# Mutating a nanobody against a barstar domain protein

The nanobody covered a surface of helices and loops, with a small contribution from strands, on a barstar (barnase inhibitor) domain-containing protein from an unclassified Paenibacillus. This surface mixed acidic side chains with aromatic and aliphatic ones. All structures and binding outcomes here were computed, and none was measured in an experiment.

Target sequence: MKEVLINDSYYIGFEGEPEIVFMYESLIGRHELRLWNGYFETFLDCLLEQVPVQNVILHEYYIHEGWYDESPWEIQDVEGALQLFKSFAVRELKEDENRASENITAMLPLLSVDIITFLEQANESGSRVFIIYD

Starting nanobody (VHH) sequence: QVQLVESGGGLVQAEGSLRLSCLVSGDGFSSNTVGWYRQAPGKQREFVARIFSGGITDYADSVRGRFTISKDNSKKTLYLQMGSLQPEDTAVYYCRLSGRGLYWGQGTQVTVSS

Predicted starting complex, target first:
Amino acid sequence: MKEVLINDSYYIGFEGEPEIVFMYESLIGRHELRLWNGYFETFLDCLLEQVPVQNVILHEYYIHEGWYDESPWEIQDVEGALQLFKSFAVRELKEDENRASENITAMLPLLSVDIITFLEQANESGSRVFIIYD
Amino acid sequence: QVQLVESGGGLVQAEGSLRLSCLVSGDGFSSNTVGWYRQAPGKQREFVARIFSGGITDYADSVRGRFTISKDNSKKTLYLQMGSLQPEDTAVYYCRLSGRGLYWGQGTQVTVSS
């Protein structure tokens, strides 16, 4: 039997808005982390101000390709993605009083932890991981 | 290539109003997040307002209620209606297109005199 395990905590309240879905399939079923695209873009914008554009996820976002061009889009280097998102989870936003609204910015540390956890679980199951833009 | 050209800046007295425009050439205006940032002399660039790709708007607390961001997809133009201007709003205002290589315009100067 195949289950669908969904964490949509970051999409509730944004129904009808563009969505990002992190996805992998394991033996027990399909796993999804769903988030409002605005949260994801704000998160990546913060990373771009703090980290050189070397990770593939940041690069594809930067040039508006990747999941914007082809969805589902496979994360080829899950370890590199983990390193990227872990750099945010270790760093608090420092000079962010006017970089984004407080209600959006407050969600980013929580989102970062959940993305990291999701990718770690996919890695442990040996699964390919995708970003879906809808 | 994407190019962004800001206009509409100038000198205005406190409590005055200005409307900034940003013309975006190239693809992706309607499908990307677009926004305004500003930089006062000797300070870091700061967020002002943005429109996410789905239409939700976001404002810095310092401008909420005074500034209104909007866009016209057919004209590929982003707007910022600035009201109740204060001397602290004096800065170069930049428009930005996210997800397309952090494109910035050259900026337009807004000066608010007391």

Numbering ran sequentially along each chain, without an antibody scheme. In the starting model, the binder's CDR2 laid F52 against target W36, G38 and I104, and I56 against target F14, E17 and W36. Binder T33, R50 and D58 hydrogen-bonded to target E41, T42 and S101, respectively. In CDR3, R96 formed a salt bridge with target D45 and L102 rested on target Y62, while framework F47 lay along target N98, R99 and A100.

1. D58I/Y59R/G99R/G101Y was predicted to destabilize the complex relative to the starting design. Binder D58 had hydrogen-bonded to the side chain and backbone of target S101, and the backbone of binder G99 to target H64, while Y59 and G101 only grazed the target. The mutant could not be placed reliably. Isoleucine cannot reproduce the aspartate's side-chain bonds, but any of the mutations could have been responsible.

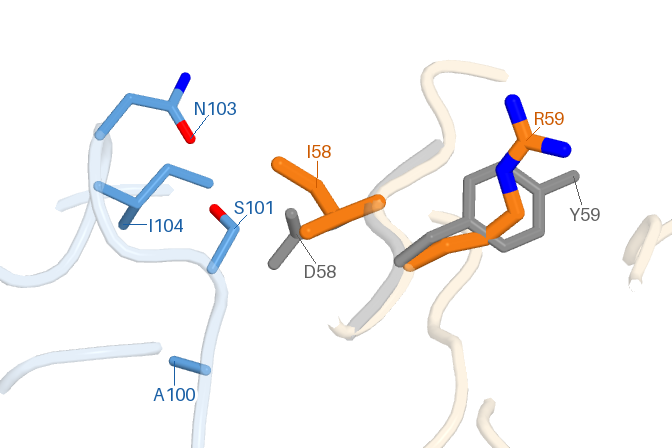
D58I and Y59R overlaid on the earlier pose near target A100, S101, N103 and I104, with old side chains gray, new ones orange and target residues blue. Here and below, any dashes link polar atoms that lie close in one sampled model; only those that persist from model to model count as bonds in the text.

2. With F52Q, predicted affinity decreased, and the starting design stayed in place. The CDR2 phenylalanine had covered target W36, G38 and I104, whereas the glutamine design had no well-defined binding mode. A flexible, polar amide was probably a poor substitute for a flat ring on this largely nonpolar patch.

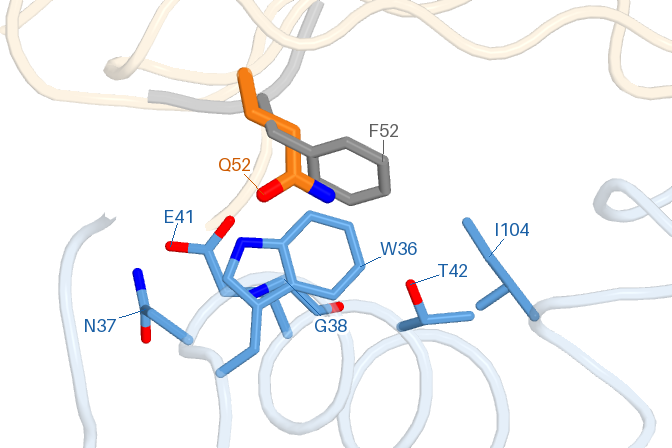
F52Q overlaid on the earlier pose, with target W36, N37, G38, E41, T42 and I104.

3. N32W was expected to be a much stronger binder and became the best design so far. The CDR1 asparagine had only brushed target H64, but tryptophan both lay against that histidine and hydrogen-bonded to it. An indole offers a broad face and an NH donor, which plausibly turned a marginal position into a useful part of the interface.

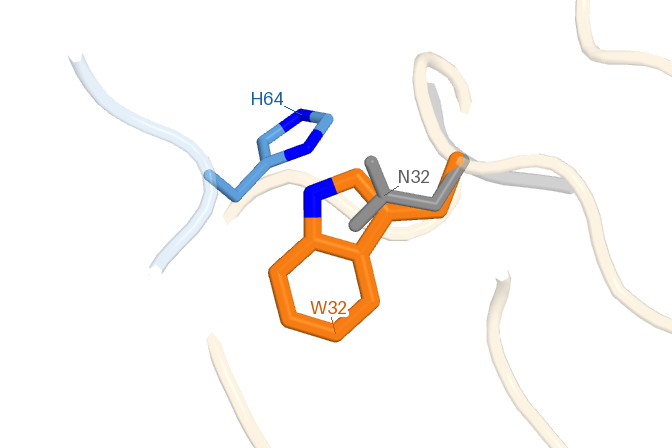
N32W beside target H64.

4. Adding T33V to the N32W design sharply lowered predicted affinity. Binder T33, in CDR1, had hydrogen-bonded to target E41, and with valine there the model found no dependable arrangement. Valine has nearly the shape of threonine, with a methyl in place of the hydroxyl, so the missing hydrogen bond was the likeliest cause.

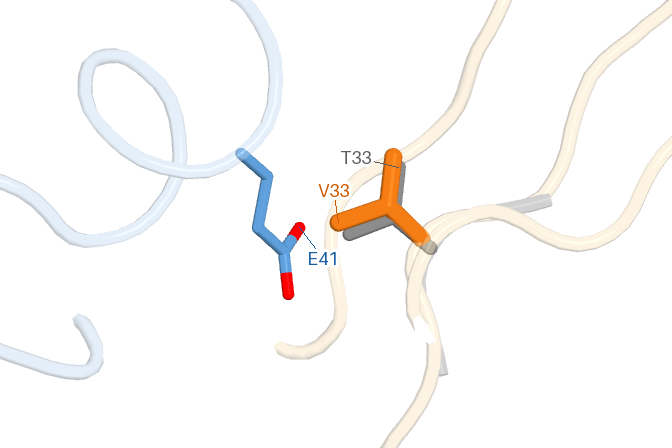
T33V superimposed on the earlier pose next to target E41.

5. T33N, on the same background, was predicted to destabilize the complex severely. The threonine's bond to target E41 gave way to an uncertain pose from which no contacts could be trusted. Asparagine can also donate hydrogen bonds, so polarity alone seemed insufficient; the glutamate probably needed a donor with threonine's reach and orientation.

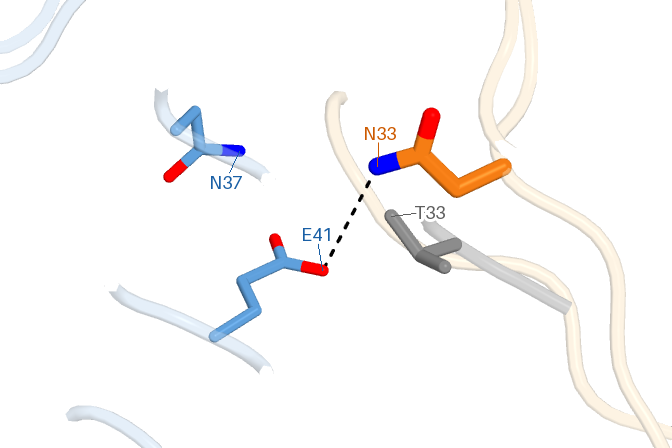
T33N with target N37 and E41.

6. S31G left predicted affinity essentially unchanged and was not kept. The CDR1 serine had been at the fringe of target H64 and Y133, and glycine made no consistent contact. The serine side chain had apparently contributed little.

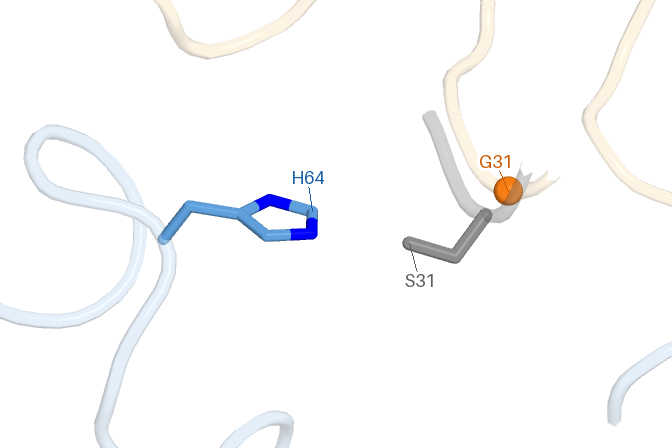
S31G near target H64.

7. G54P was expected to be a much weaker binder than the best design so far. This CDR2 glycine had skimmed target E17 and P18, and the proline design could not be docked convincingly. With so little contact to lose, the cost may have lain in the loop itself, since glycine permits backbone angles and close approaches that other residues disfavor.

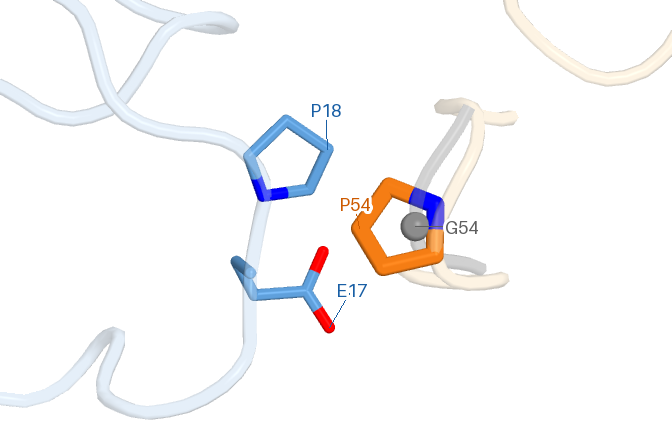
G54P overlaid on the earlier pose beside target E17 and P18.

8. F52Y was predicted to stabilize the complex, making N32W/F52Y the best design so far. The ring still covered target W36, G38 and I104, and the tyrosine added a hydrogen bond to target T42. Elsewhere, the main-chain bond between binder F47 and target N98 disappeared. Keeping the aromatic face while reaching a polar neighbor seemed to outweigh that loss in this background.

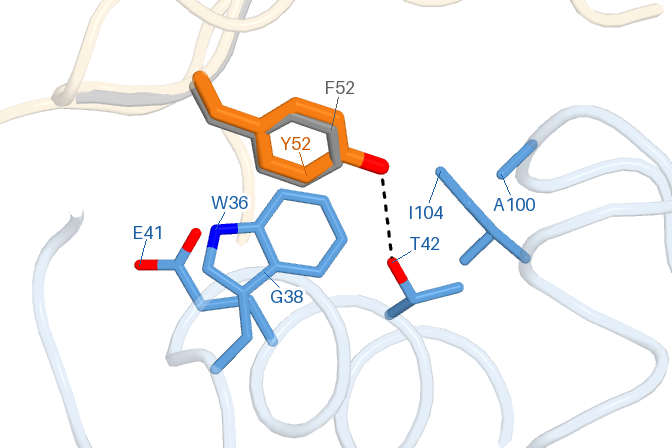
F52Y among target W36, G38, E41, T42, A100 and I104.

9. Predicted affinity fell steeply when G99Y was added to N32W/F52Y. In that parent, the backbone of this CDR3 glycine hydrogen-bonded to target D45 and Y61. Tyrosine gave up those bonds and leaned on target H64 instead, apparently a poor exchange with the rest of the binder as it then stood.

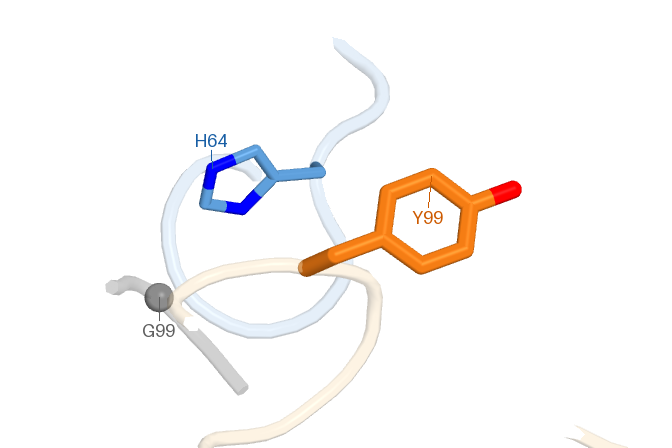
G99Y near target H64, with the old binder superimposed on the new pose.

10. L102F was expected to bind about as well as the best design so far, which remained N32W/F52Y. Leucine and phenylalanine at this CDR3 position both rested against target Y62. The larger ring found no additional partner here, consistent with either hydrophobic side chain doing the same job.

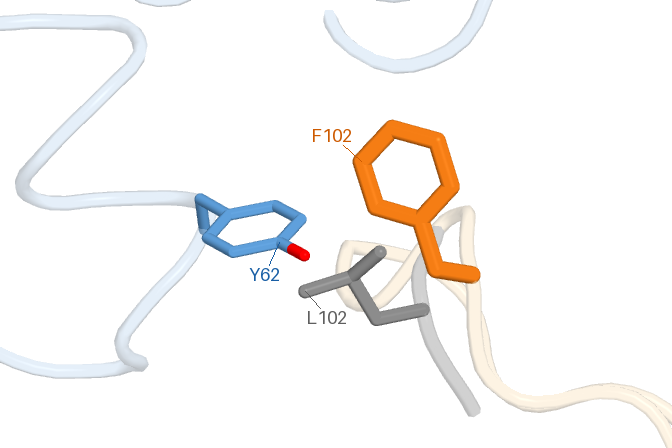
L102F beside target Y62.

11. G55T made no appreciable difference to the predicted stability of the complex and was set aside. The CDR2 glycine had scarcely reached target E17, while threonine hydrogen-bonded to it through both backbone and side chain. Such bonds may do little more than replace those the same groups would make with water.

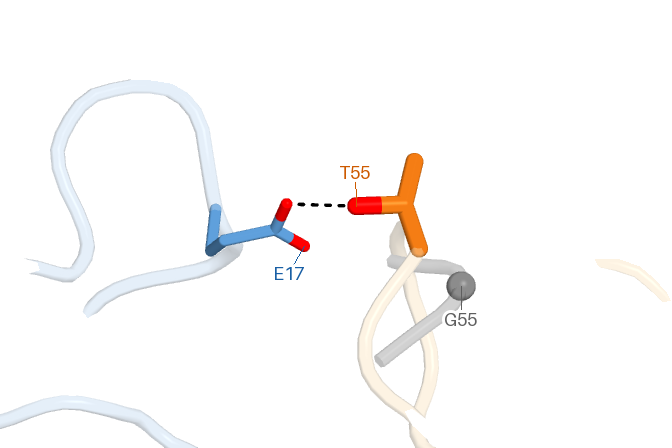
G55T with target E17.

12. G54K was predicted to destabilize the complex greatly and was dropped. Glycine had made only glancing contact with target E17 and P18, and the lysine design had no trustworthy placement. A positive charge near an acidic loop might look attractive, but the result suggested that glycine's small size or backbone freedom mattered more.

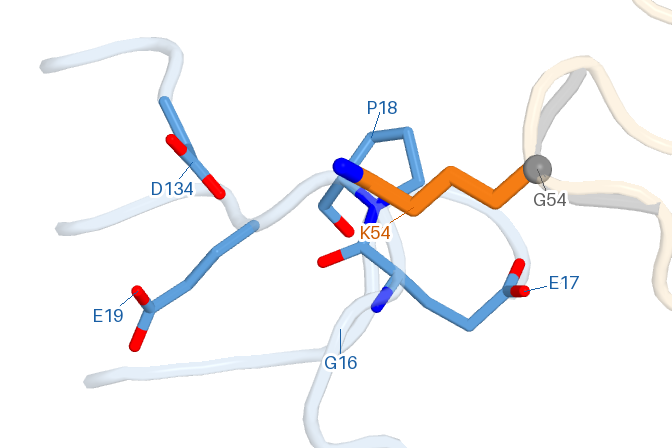
G54K overlaid on the earlier pose, with target G16, E17, P18, E19 and D134.

13. Y52F/Y59H/G99Y/L102F increased predicted affinity and became the best design so far, with N32W retained. Binder F52 kept the ring packing but lost the tyrosine's bond to target T42, and H59, like Y59, hardly met target S101. Binder Y99 lacked the glycine's bonds to target D45 and Y61 and only grazed H64. However, binder F102 now spanned target L48, Y61 and Y62, binder W32 extended onto target Y68 and Y133, and binder D61 bonded to the backbone of target E102. Hydrogen bonds from binder R50 to target T42 and binder S98 to target D45 were lost, as was a close approach of like charges between binder R96 and target R99. Given that G99Y alone had been very unfavorable and L102F neutral, the interface seemed to have resettled around broader aromatic packing, and no single mutation could be credited.

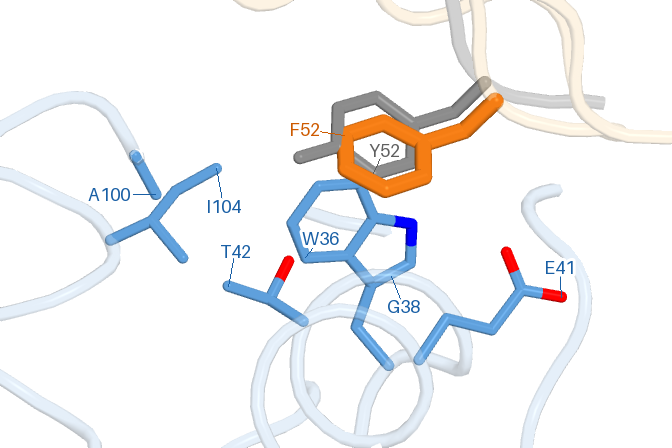
Y52F among target W36, G38, E41, T42, A100 and I104.

14. F52W/G54S/S98T/F102V was expected to bind far more weakly than design 13. In that parent, binder F52 and F102 covered the patches around target W36 and Y62, G54 lay at the edge of target E17 and P18, and the S98 backbone bonded to target H64. The mutant's pose was too uncertain to interpret. Crowding by tryptophan, valine's shorter reach and loss of the glycine were all plausible causes, but could not be separated.

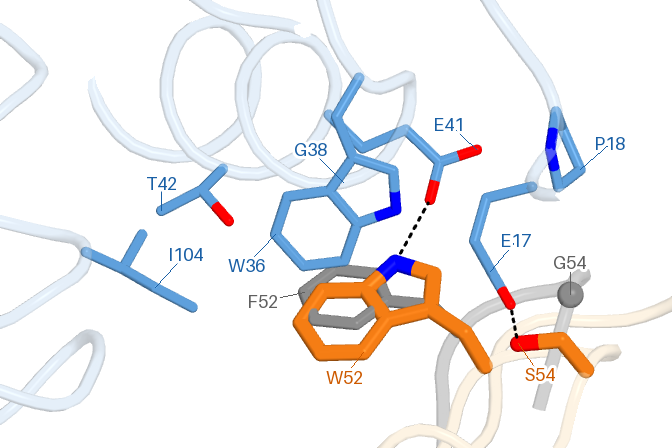
F52W and G54S with target E17, P18, W36, G38, E41, T42 and I104.

15. W32L/D58R/G101Y/F102D caused a large drop in predicted affinity, so design 13 stood. Binder W32 had lain against target H64, Y68 and Y133, D58 had bonded to target S101, and G101 had paired its backbone with that of target Y62. No reliable complex emerged for the mutant. Replacing binder F102 with a carboxylate probably suited target L48, Y61 and Y62 poorly, although the other mutations may have been just as costly.

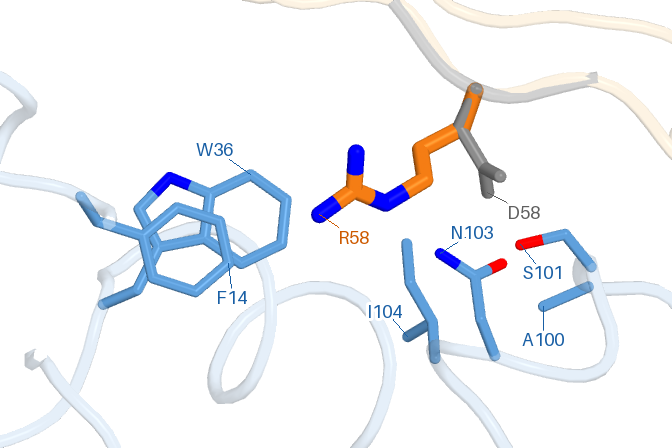
D58R overlaid on the earlier pose, with target F14, W36, A100, S101, N103 and I104.

16. G54R was predicted to make the complex much less stable than that of design 13. Arginine packed against target E17 and P18, which glycine had merely skimmed, and bonded to the backbone of target G16. In CDR3, S98 gained packing against target H64, and G101 switched its backbone partner from target Y62 to I63. These contacts did not explain the loss, though strain in CDR2 would fit the proline and lysine results too.

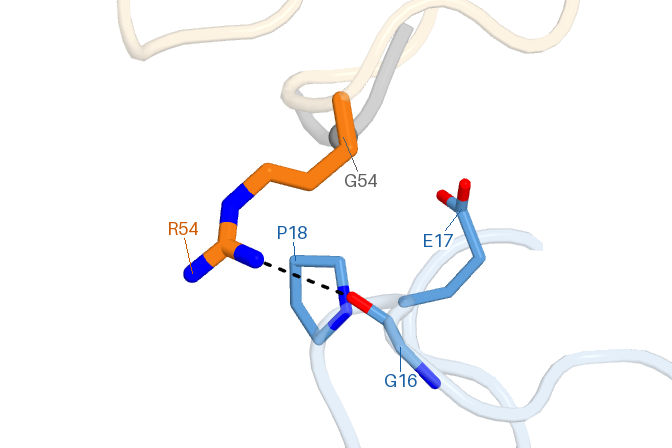
G54R beside target G16, E17 and P18.

Design 13 was the best overall, differing from the start by N32W/Y59H/G99Y/L102F, with position 52 back at phenylalanine. It was expected to be a much stronger binder than the starting nanobody, and its interface was modelled with confidence.

Final sequence: QVQLVESGGGLVQAEGSLRLSCLVSGDGFSSWTVGWYRQAPGKQREFVARIFSGGITDHADSVRGRFTISKDNSKKTLYLQMGSLQPEDTAVYYCRLSYRGFYWGQGTQVTVSS

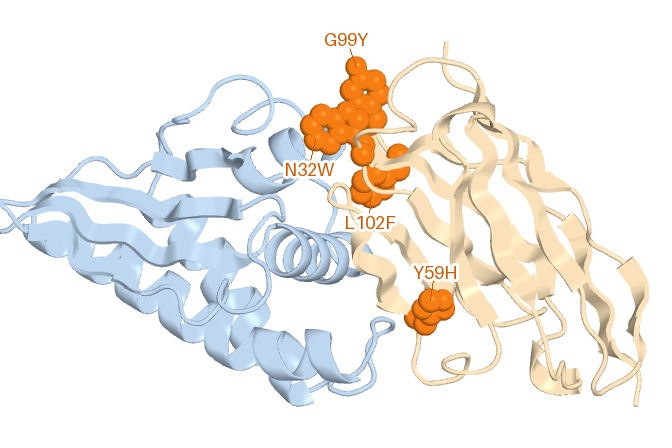
The whole final complex, with the target pale blue, the binder pale orange and the side chains that differ from the start as orange spheres.

The predictions favored a binder that spread aromatic side chains across this surface: tryptophan at 32 against target H64, Y68 and Y133, phenylalanine or tyrosine at 52 over target W36, G38 and I104, and, in the final combination, phenylalanine at 102 on target L48, Y61 and Y62. Among polar positions, they clearly preferred threonine at 33 facing target E41. The final model also had salt bridges from binder R50 and R96 to target D45, binder D58 bonded to target S101, and binder I56 against target F14, E17 and W36, although none of these was tested alone. The predictions argued against glutamine at binder position 52, even close substitutes for T33, and replacing G54, while tyrosine at 99 was tolerated only alongside other mutations. Extra contacts around target E17 brought no predicted gain.